# Designing a nanobody against a phage protein

The target is a phage protein: MKQQPLSSACNYGEACELLRSGYVKHVRLSWNVGSDEFFRIASDWCDAGAKIKKDGDNFIISLKGFPVPRQQ

The starting nanobody, numbered sequentially along its chain: QVQLQESGGGLVQAGGSLRLSCAVSGSFDLILFLDWYRQAPGKQRELVASLNFAGRTNYADSVKGRFTITRDNAKNTVYLQMNSLKPEDTAVYYCHAIGYIDEDTGTVGEYWGQGTQVTVSS

Predicted structure:
Amino acid sequence: MKQQPLSSACNYGEACELLRSGYVKHVRLSWNVGSDEFFRIASDWCDAGAKIKKDGDNFIISLKGFPVPRQQ
Amino acid sequence: QVQLQESGGGLVQAGGSLRLSCAVSGSFDLILFLDWYRQAPGKQRELVASLNFAGRTNYADSVKGRFTITRDNAKNTVYLQMNSLKPEDTAVYYCHAIGYIDEDTGTVGEYWGQGTQVTVSS
Repeated sequence: MKQQPLSSACNYGEACELLRSGYVKHVRLSWNVGSDEFFRIASDWCDAGAKIKKDGDNFIISLKGFPVPRQQ
Repeated sequence: QVQLQESGGGLVQAGGSLRLSCAVSGSFDLILFLDWYRQAPGKQRELVASLNFAGRTNYADSVKGRFTITRDNAKNTVYLQMNSLKPEDTAVYYCHAIGYIDEDTGTVGEYWGQGTQVTVSS
């Protein structure tokens, strides 16, 4: 079974499905993330050790080797 | 510590213009969002305009074409140019910022200004 090193999501629901899967460590947030949405995403995942970094005009969320994603 | 200080509010006639300013001081490693919110008496606070780190803007439908958010990085200041003002634009306007306090650790901060009153008379 091959894990993808980076996957792309077009909305937050898709991003959550990828992150909860346990098979994806990096998800590109390939939409125009608004400020309220960014803060919600950061709150949902950064307590579990995830990091959000900018990449070009978008964000990447990365799990930090603790692959148990936080429930929404 | 980060502080946001609004200025430029006041009383203006309908159809007039105002420019709000928000001076950002303190220790953001990287500002991700600069926003203007407003709250009229008895109403919920609402997003008016947003500017992200990539230069993308978003506006509430009620202000599109009339309001413009801009940033002057040299002065570390964000502006809201408000044209064609209507009485329904009367509210306290709040500056809002989200950014990395420490980009290396990914620590994010959220900060609000204290607000500036805009009153549009008919």

All structures and outcomes here are model predictions rather than experimental measurements.

## Round 1: R56N

In the binder's CDR2, R56 rests against target D57 and hydrogen-bonds to its backbone. Does R56N do anything to binding at all?

Prediction: Yes, it weakens it, and the model cannot place the binder with confidence. Asparagine probably lacks the reach and positive charge that suit this acidic loop. The starting design remains the current lead.

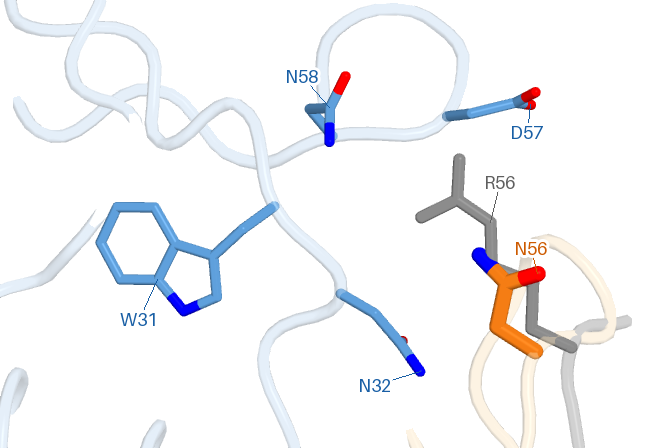
R56N near target N32 and D57, with the old side chain gray, the new one orange and target residues blue. Dashes in these pictures mark polar contacts in a single prediction; the text follows the consensus of the predictions, so the two can differ.

## Round 2: F33Y, T105E and T107S

Binder F33, in CDR1, lies against target V33, G34, S35, F38 and F59. In CDR3, T105 makes a backbone hydrogen bond to target K51, while T107 has no lasting contact. Should F33Y, T105E and T107S together be avoided?

Prediction: On this design, yes; binding drops. No reliable pose emerges to explain why or to single out an edit. The current lead stays.

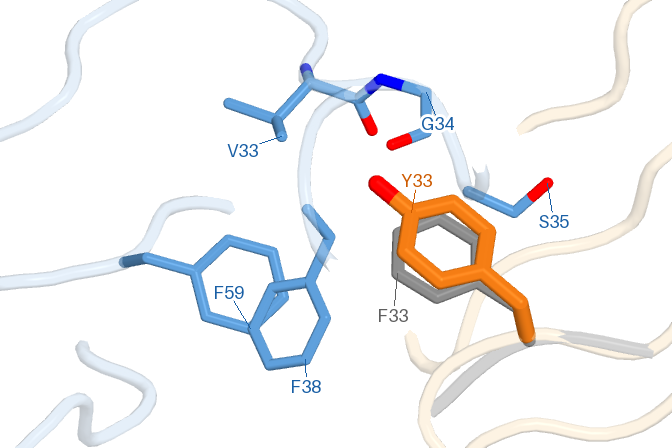
F33Y among target V33, G34, S35, F38 and F59, with the variant laid onto the earlier design's pose.

## Round 3: L30S, F33Y and G106Y

Binder L30, in CDR1, touches target K54, F33 fills the site beside target F38 and F59, and G106, in CDR3, just grazes target K51. What do L30S, F33Y and G106Y do to complex formation?

Prediction: Complex formation is strongly favoured. S30 makes no consistent contact, but Y33 keeps most of the ring's packing and hydrogen-bonds to the backbone of target V33. Y106 lies against target K51 and K53, whose long side chains suit an aromatic face. Either tyrosine could contribute, and all three edits enter the current lead.

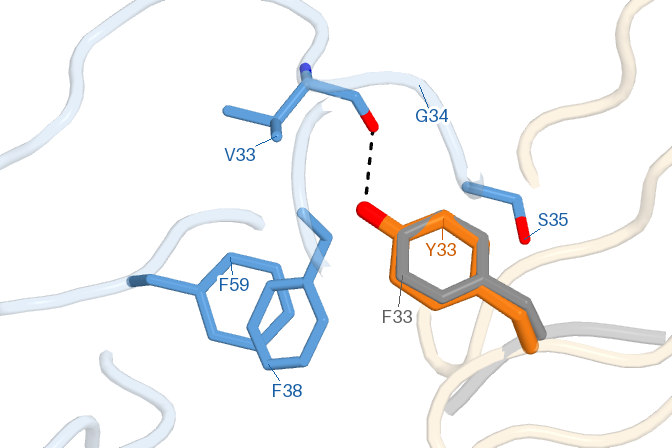
F33Y beside target V33, G34, S35, F38 and F59.

## Round 4: E110Q

Binder E110, in CDR3, leans on target F39. Is E110Q expected to increase affinity?

Prediction: Yes, an increase is expected. Q110 touches the same residue, so the contacts alone do not explain the gain. A neutral amide may sit more comfortably against a hydrophobic ring than a charged carboxylate does. E110Q joins the current lead.

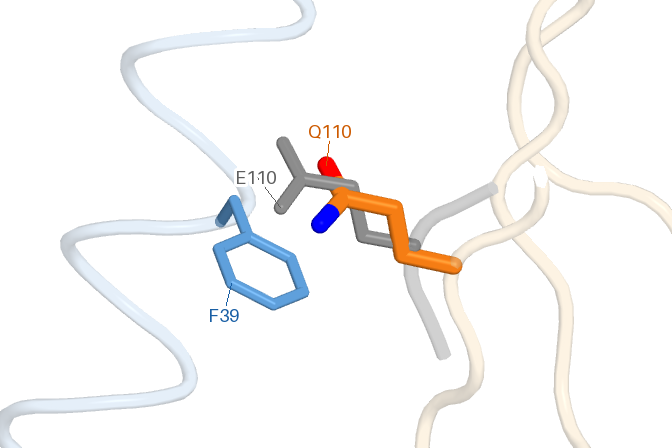
E110Q next to target F39.

## Round 5: S30K and V108Y

In the current lead's model, binder S30 now hydrogen-bonds to target K54, and V108, in CDR3, contacts target F38. Do S30K and V108Y do anything to binding?

Prediction: Yes, they weaken it. K30 loses the hydrogen bond and may be repelled by the target's lysine. Y108 reaches target F38, C46 and I52 and bonds to the I52 backbone, but binder Y100 loses its own bond there. The larger ring may simply displace a useful neighbour. Neither edit is kept.

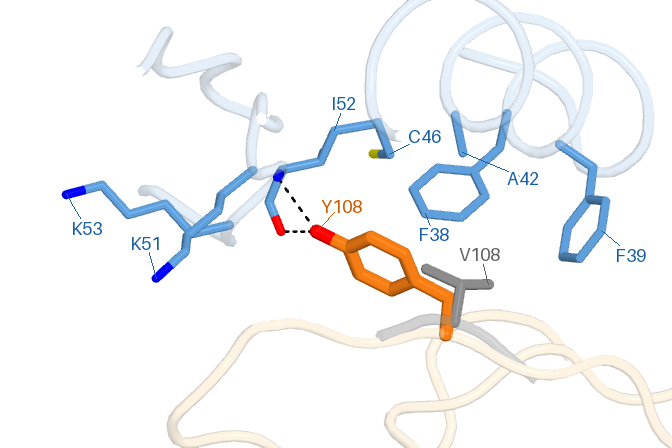
V108Y near target F38, C46 and I52.

## Round 6: S30R, D35N and Y106N

Binder S30 hydrogen-bonds to target K54, D35 in CDR1 does so to target S35, and Y106 covers target K51 and K53. Should the combination of S30R, D35N and Y106N be avoided?

Prediction: Yes, binding drops sharply, and the binder shifts position. R30 finds no stable partner, N35 keeps its bond, and N106 pairs backbones with target K54. Binder S50, Y100 and V108 gain contacts, but binder L32 and Y33 leave target F38, and binder F53 leaves target K54. The new contacts apparently cannot replace that packing. The current lead stands.

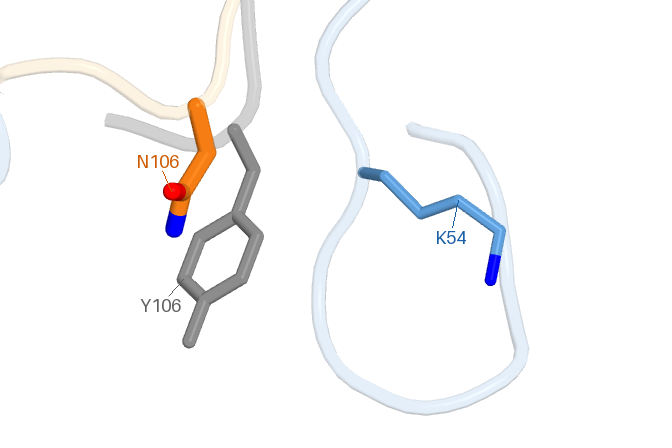
Y106N near target K54, with the old binder laid onto the new pose.

## Round 7: Y33M and Q110V

Binder Y33 bonds to the backbone of target V33 and nestles against target F38 and F59, while Q110 touches target F39. How do Y33M and Q110V affect complex formation?

Prediction: Complex formation is strongly disfavoured, with no dependable pose. Methionine has neither tyrosine's flat ring nor its hydroxyl, a plausible cost, though Q110V may share the responsibility. Both are dropped.

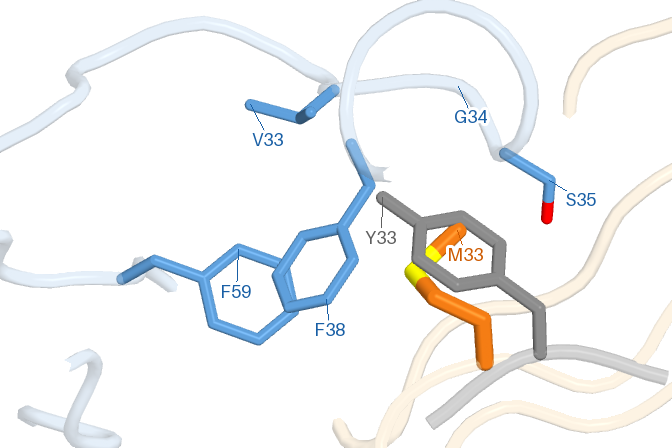
Y33M among target V33, G34, S35, F38 and F59.

## Round 8: R56N and Y100W

Binder R56 holds target D57, and Y100, in CDR3, hydrogen-bonds to the backbone of target I52. Are R56N and Y100W expected to increase affinity?

Prediction: No; a decrease is expected. N56 only brushes target N32 and D57, and W100 touches target I52 without the hydrogen bond. Since R56N was unfavourable alone, the tryptophan's own effect is uncertain. The current lead is unchanged.

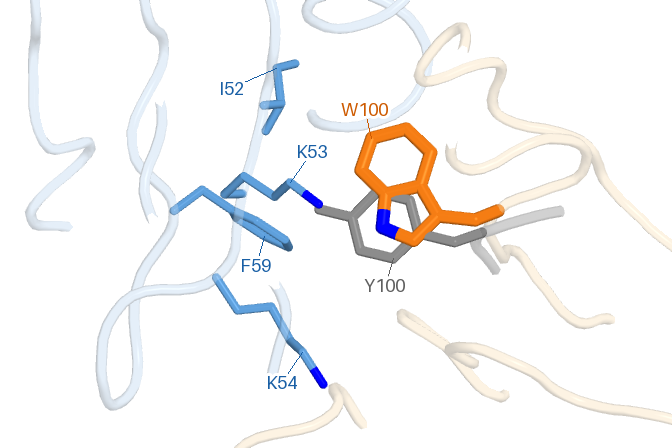
Y100W near target I52, K53, K54 and F59.

## Round 9: I98V

Binder I98, in CDR3, sits against F38 and F39 on a target helix. Does I98V do anything to binding at all?

Prediction: Yes, it weakens it. Valine, one carbon smaller, still meets target F38 but no longer reaches F39. Isoleucine's extra length seems necessary to span both rings, and I98 stays.

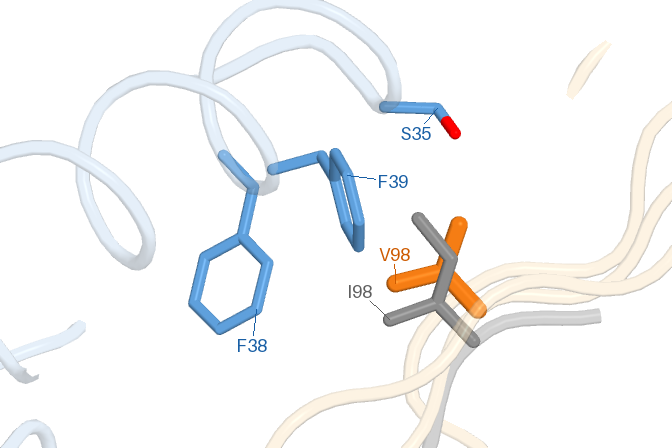
I98V beside target S35, F38 and F39.

## Round 10: Y33F, F53M and Y106Q

Binder Y33 bonds to the backbone of target V33, F53 in CDR2 lies across target K54, D57, N58 and F59, and Y106 covers target K51 and K53. Should Y33F, F53M and Y106Q together be avoided?

Prediction: Yes, binding falls steeply. F33 retains the packing but not the hydrogen bond, M53 reaches only target K54 and F59, and Q106 only target K53. Each edit gives something up, so the loss may be cumulative. None is carried forward.

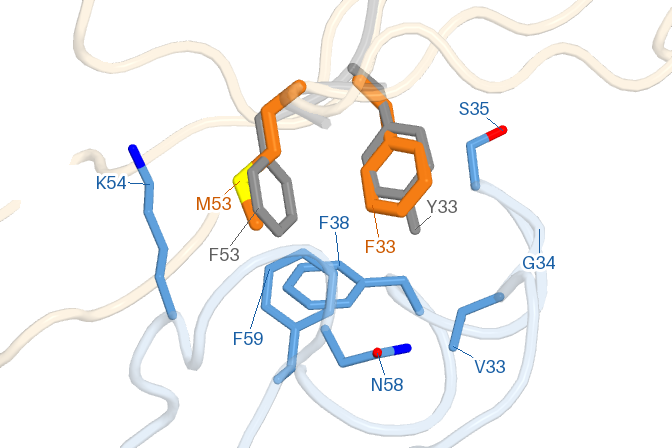
Y33F and F53M near target V33, F38, K54 and F59.

## Round 11: F53M and R56F

Binder F53 and R56 both meet the target's loop at D57, with F53 extending to target K54 and F59. What happens to complex formation with F53M and R56F?

Prediction: It is strongly disfavoured, and the binder's placement becomes uncertain. Losing the broad ring at 53 and the charged hydrogen-bond donor at 56 may loosen CDR2's grip. The current lead stays.

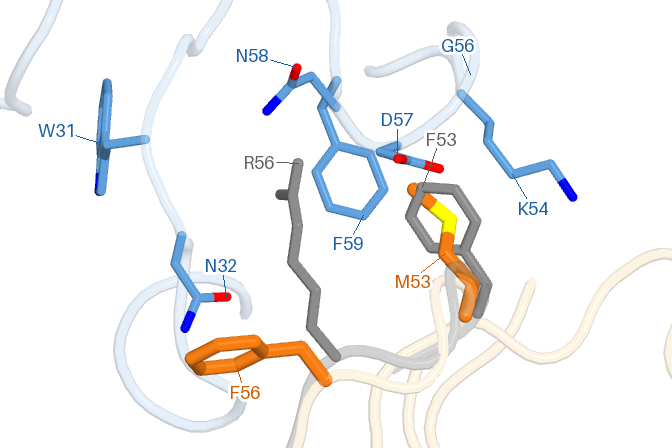
F53M and R56F near target N32, K54, D57 and F59.

## Round 12: F53I, R56K and Y106F

Binder F53 and R56 flank target D57, while Y106 rests on target K51 and K53. Are F53I, R56K and Y106F expected to increase affinity?

Prediction: No; a large decrease is expected, without a trustworthy pose. The edits preserve hydrophobicity, positive charge and aromaticity respectively, so shape or hydrogen-bonding detail probably matters at one or more of these sites. All are set aside.

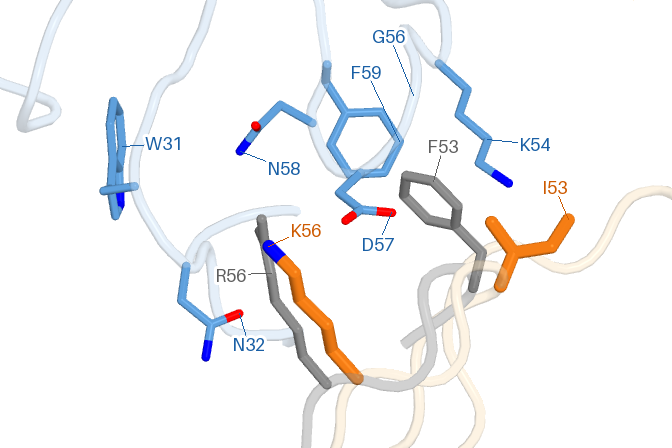
F53I and R56K near target N32, K54, D57 and F59.

## Round 13: F53D, V108W and Q110I

Binder F53 spans target K54 and D57 to F59, V108 touches target F38, and Q110 touches target F39. Do F53D, V108W and Q110I change binding?

Prediction: Yes, they weaken it. D53 forms a salt bridge with target K54, W108 meets target F38 and A42, I110 stays on target F39, and binder Y106 gains target V68. However, binder A54 loses target D57 and binder I98 loses target F39. The salt bridge and added bulk seem poor compensation for the lost packing. The current lead holds.

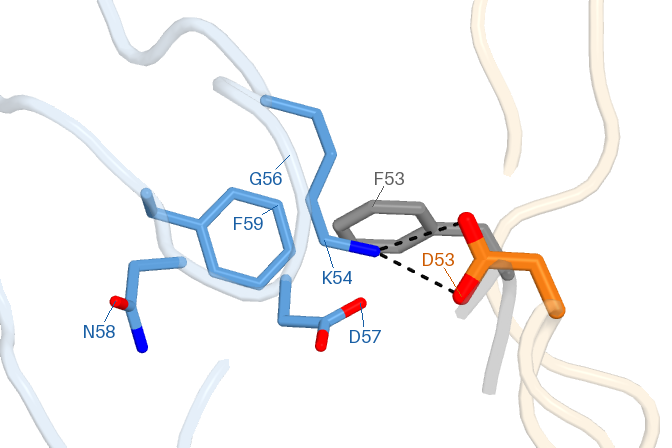
F53D beside target K54, D57, N58 and F59.

## Round 14: L32V and S50T

Binder L32, in CDR1, contacts target F38, K54 and F59, while S50, in CDR2, skims target S35. Should the pair L32V and S50T be avoided?

Prediction: Yes, binding drops. Both new residues keep the same partners, so the contacts offer no clear explanation. The shorter valine may fill its space less snugly, but neither edit is tested alone. Neither is kept.

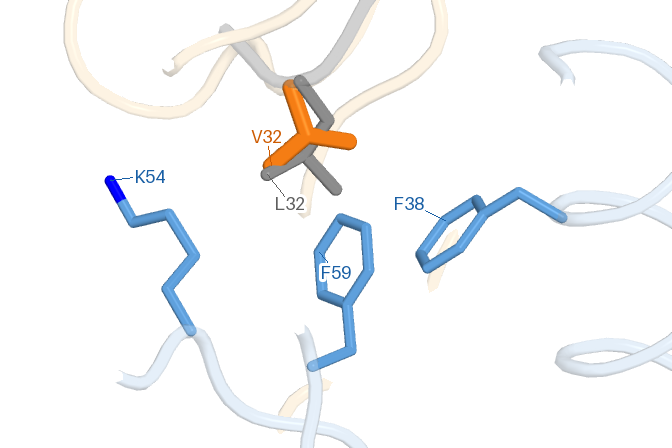
L32V among target F38, K54 and F59.

## Round 15: A54S

Binder A54, in CDR2, rests on target D57. What does A54S do to complex formation?

Prediction: Complex formation is essentially unaffected. Serine touches the same residue and its hydroxyl adds no hydrogen bond to the target, suggesting that either small side chain fits. The current lead keeps alanine.

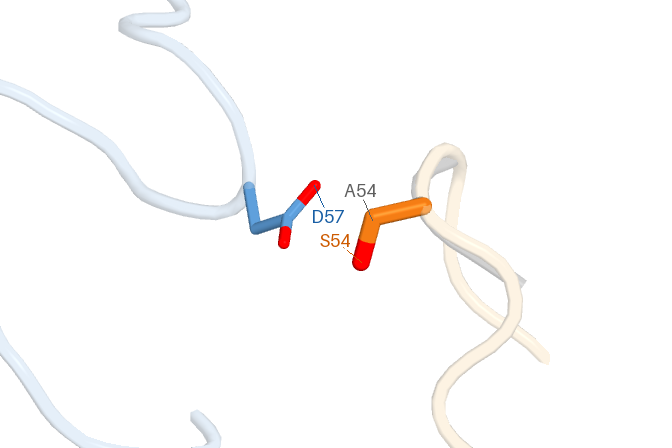
A54S next to target D57.

## Round 16: T105E and T107S

In the current lead, neither binder T105 nor T107 keeps a lasting contact with the target. Are T105E and T107S expected to increase affinity?

Prediction: Yes, an increase is expected. E105 lies against target K51 and K53 and pairs backbones with target I52, while S107 stays free of the target. Binder Y106 leaves target K53 and picks up G49 and A50. Glutamate plausibly suits the lysines, although no salt bridge appears and its effect is not isolated. This pair fared poorly alongside F33Y in round 2, so the surrounding sequence seems to matter. Both edits join the current lead.

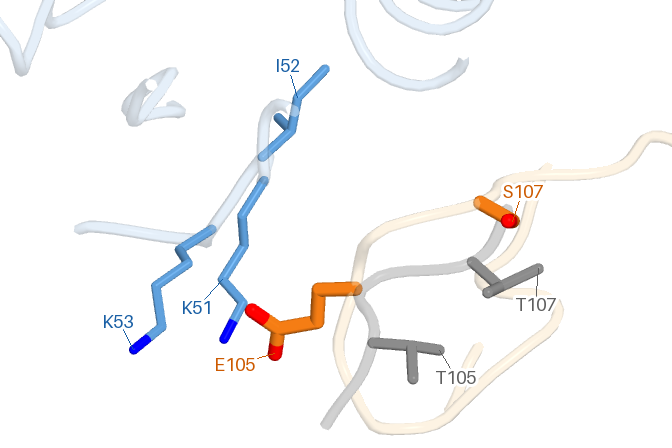
T105E and T107S near target K51, I52 and K53.

## Round 17: Y106G

Binder Y106 now lies on target G49, A50 and K51. Does Y106G do anything to binding at all?

Prediction: Yes, it weakens it. Glycine makes only glancing contact with target C46 and K51. Binder E105 also loses target K51 and its backbone bond to I52, and binder V108 loses target A42. The tyrosine probably steadies CDR3 as well as covering the target, and it stays.

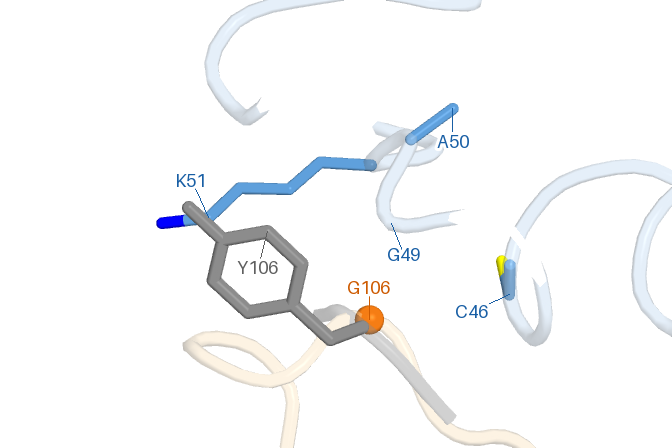
Y106G near target C46, G49, A50 and K51.

## What this target wants from a binder

The best design is the current lead from round 16, carrying L30S, F33Y, T105E, G106Y, T107S and E110Q. It is predicted to bind far better than the start, with a confidently modelled interface.

Its sequence: QVQLQESGGGLVQAGGSLRLSCAVSGSFDSILYLDWYRQAPGKQRELVASLNFAGRTNYADSVKGRFTITRDNAKNTVYLQMNSLKPEDTAVYYCHAIGYIDEDEYSVGQYWGQGTQVTVSS

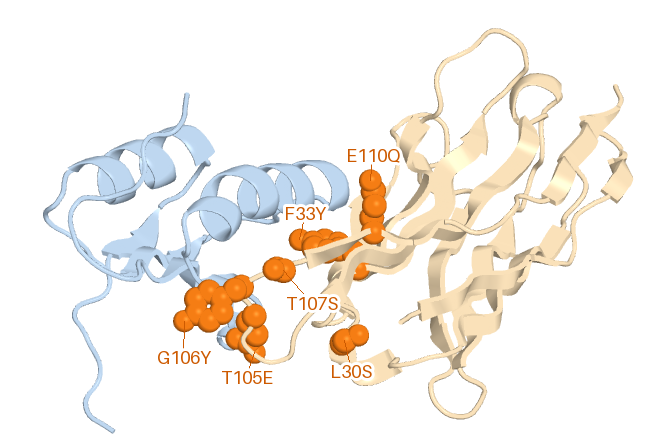
The whole final complex, with the target pale blue, the binder pale orange and side chains that differ from the start as orange spheres.

The predictions favour close hydrophobic packing around target F38, F39 and F59, supplied by binder L32, Y33, F53, I98 and V108. Isoleucine at 98 and neutral glutamine at 110, both beside target F39, have support from single edits. Binder Y33 adds a hydrogen bond to the backbone of target V33, and binder D35 bonds to target S35.

Along the target's stretch from G49 to K53, they favour tyrosine at binder 106 for packing, with binder Y100 and E105 bonding to the backbone of target I52. In CDR2, they favour a small residue at 54 and arginine at 56, which in the final model lies on target N32 rather than D57.

The predictions discourage shortening binder I98 or R56 and removing the ring at 106. Designs with a positive residue at binder 30, a nonaromatic one at 33 or 53, or a bulky ring at 108 also fare worse, though those edits always come with others, so the warnings are less certain.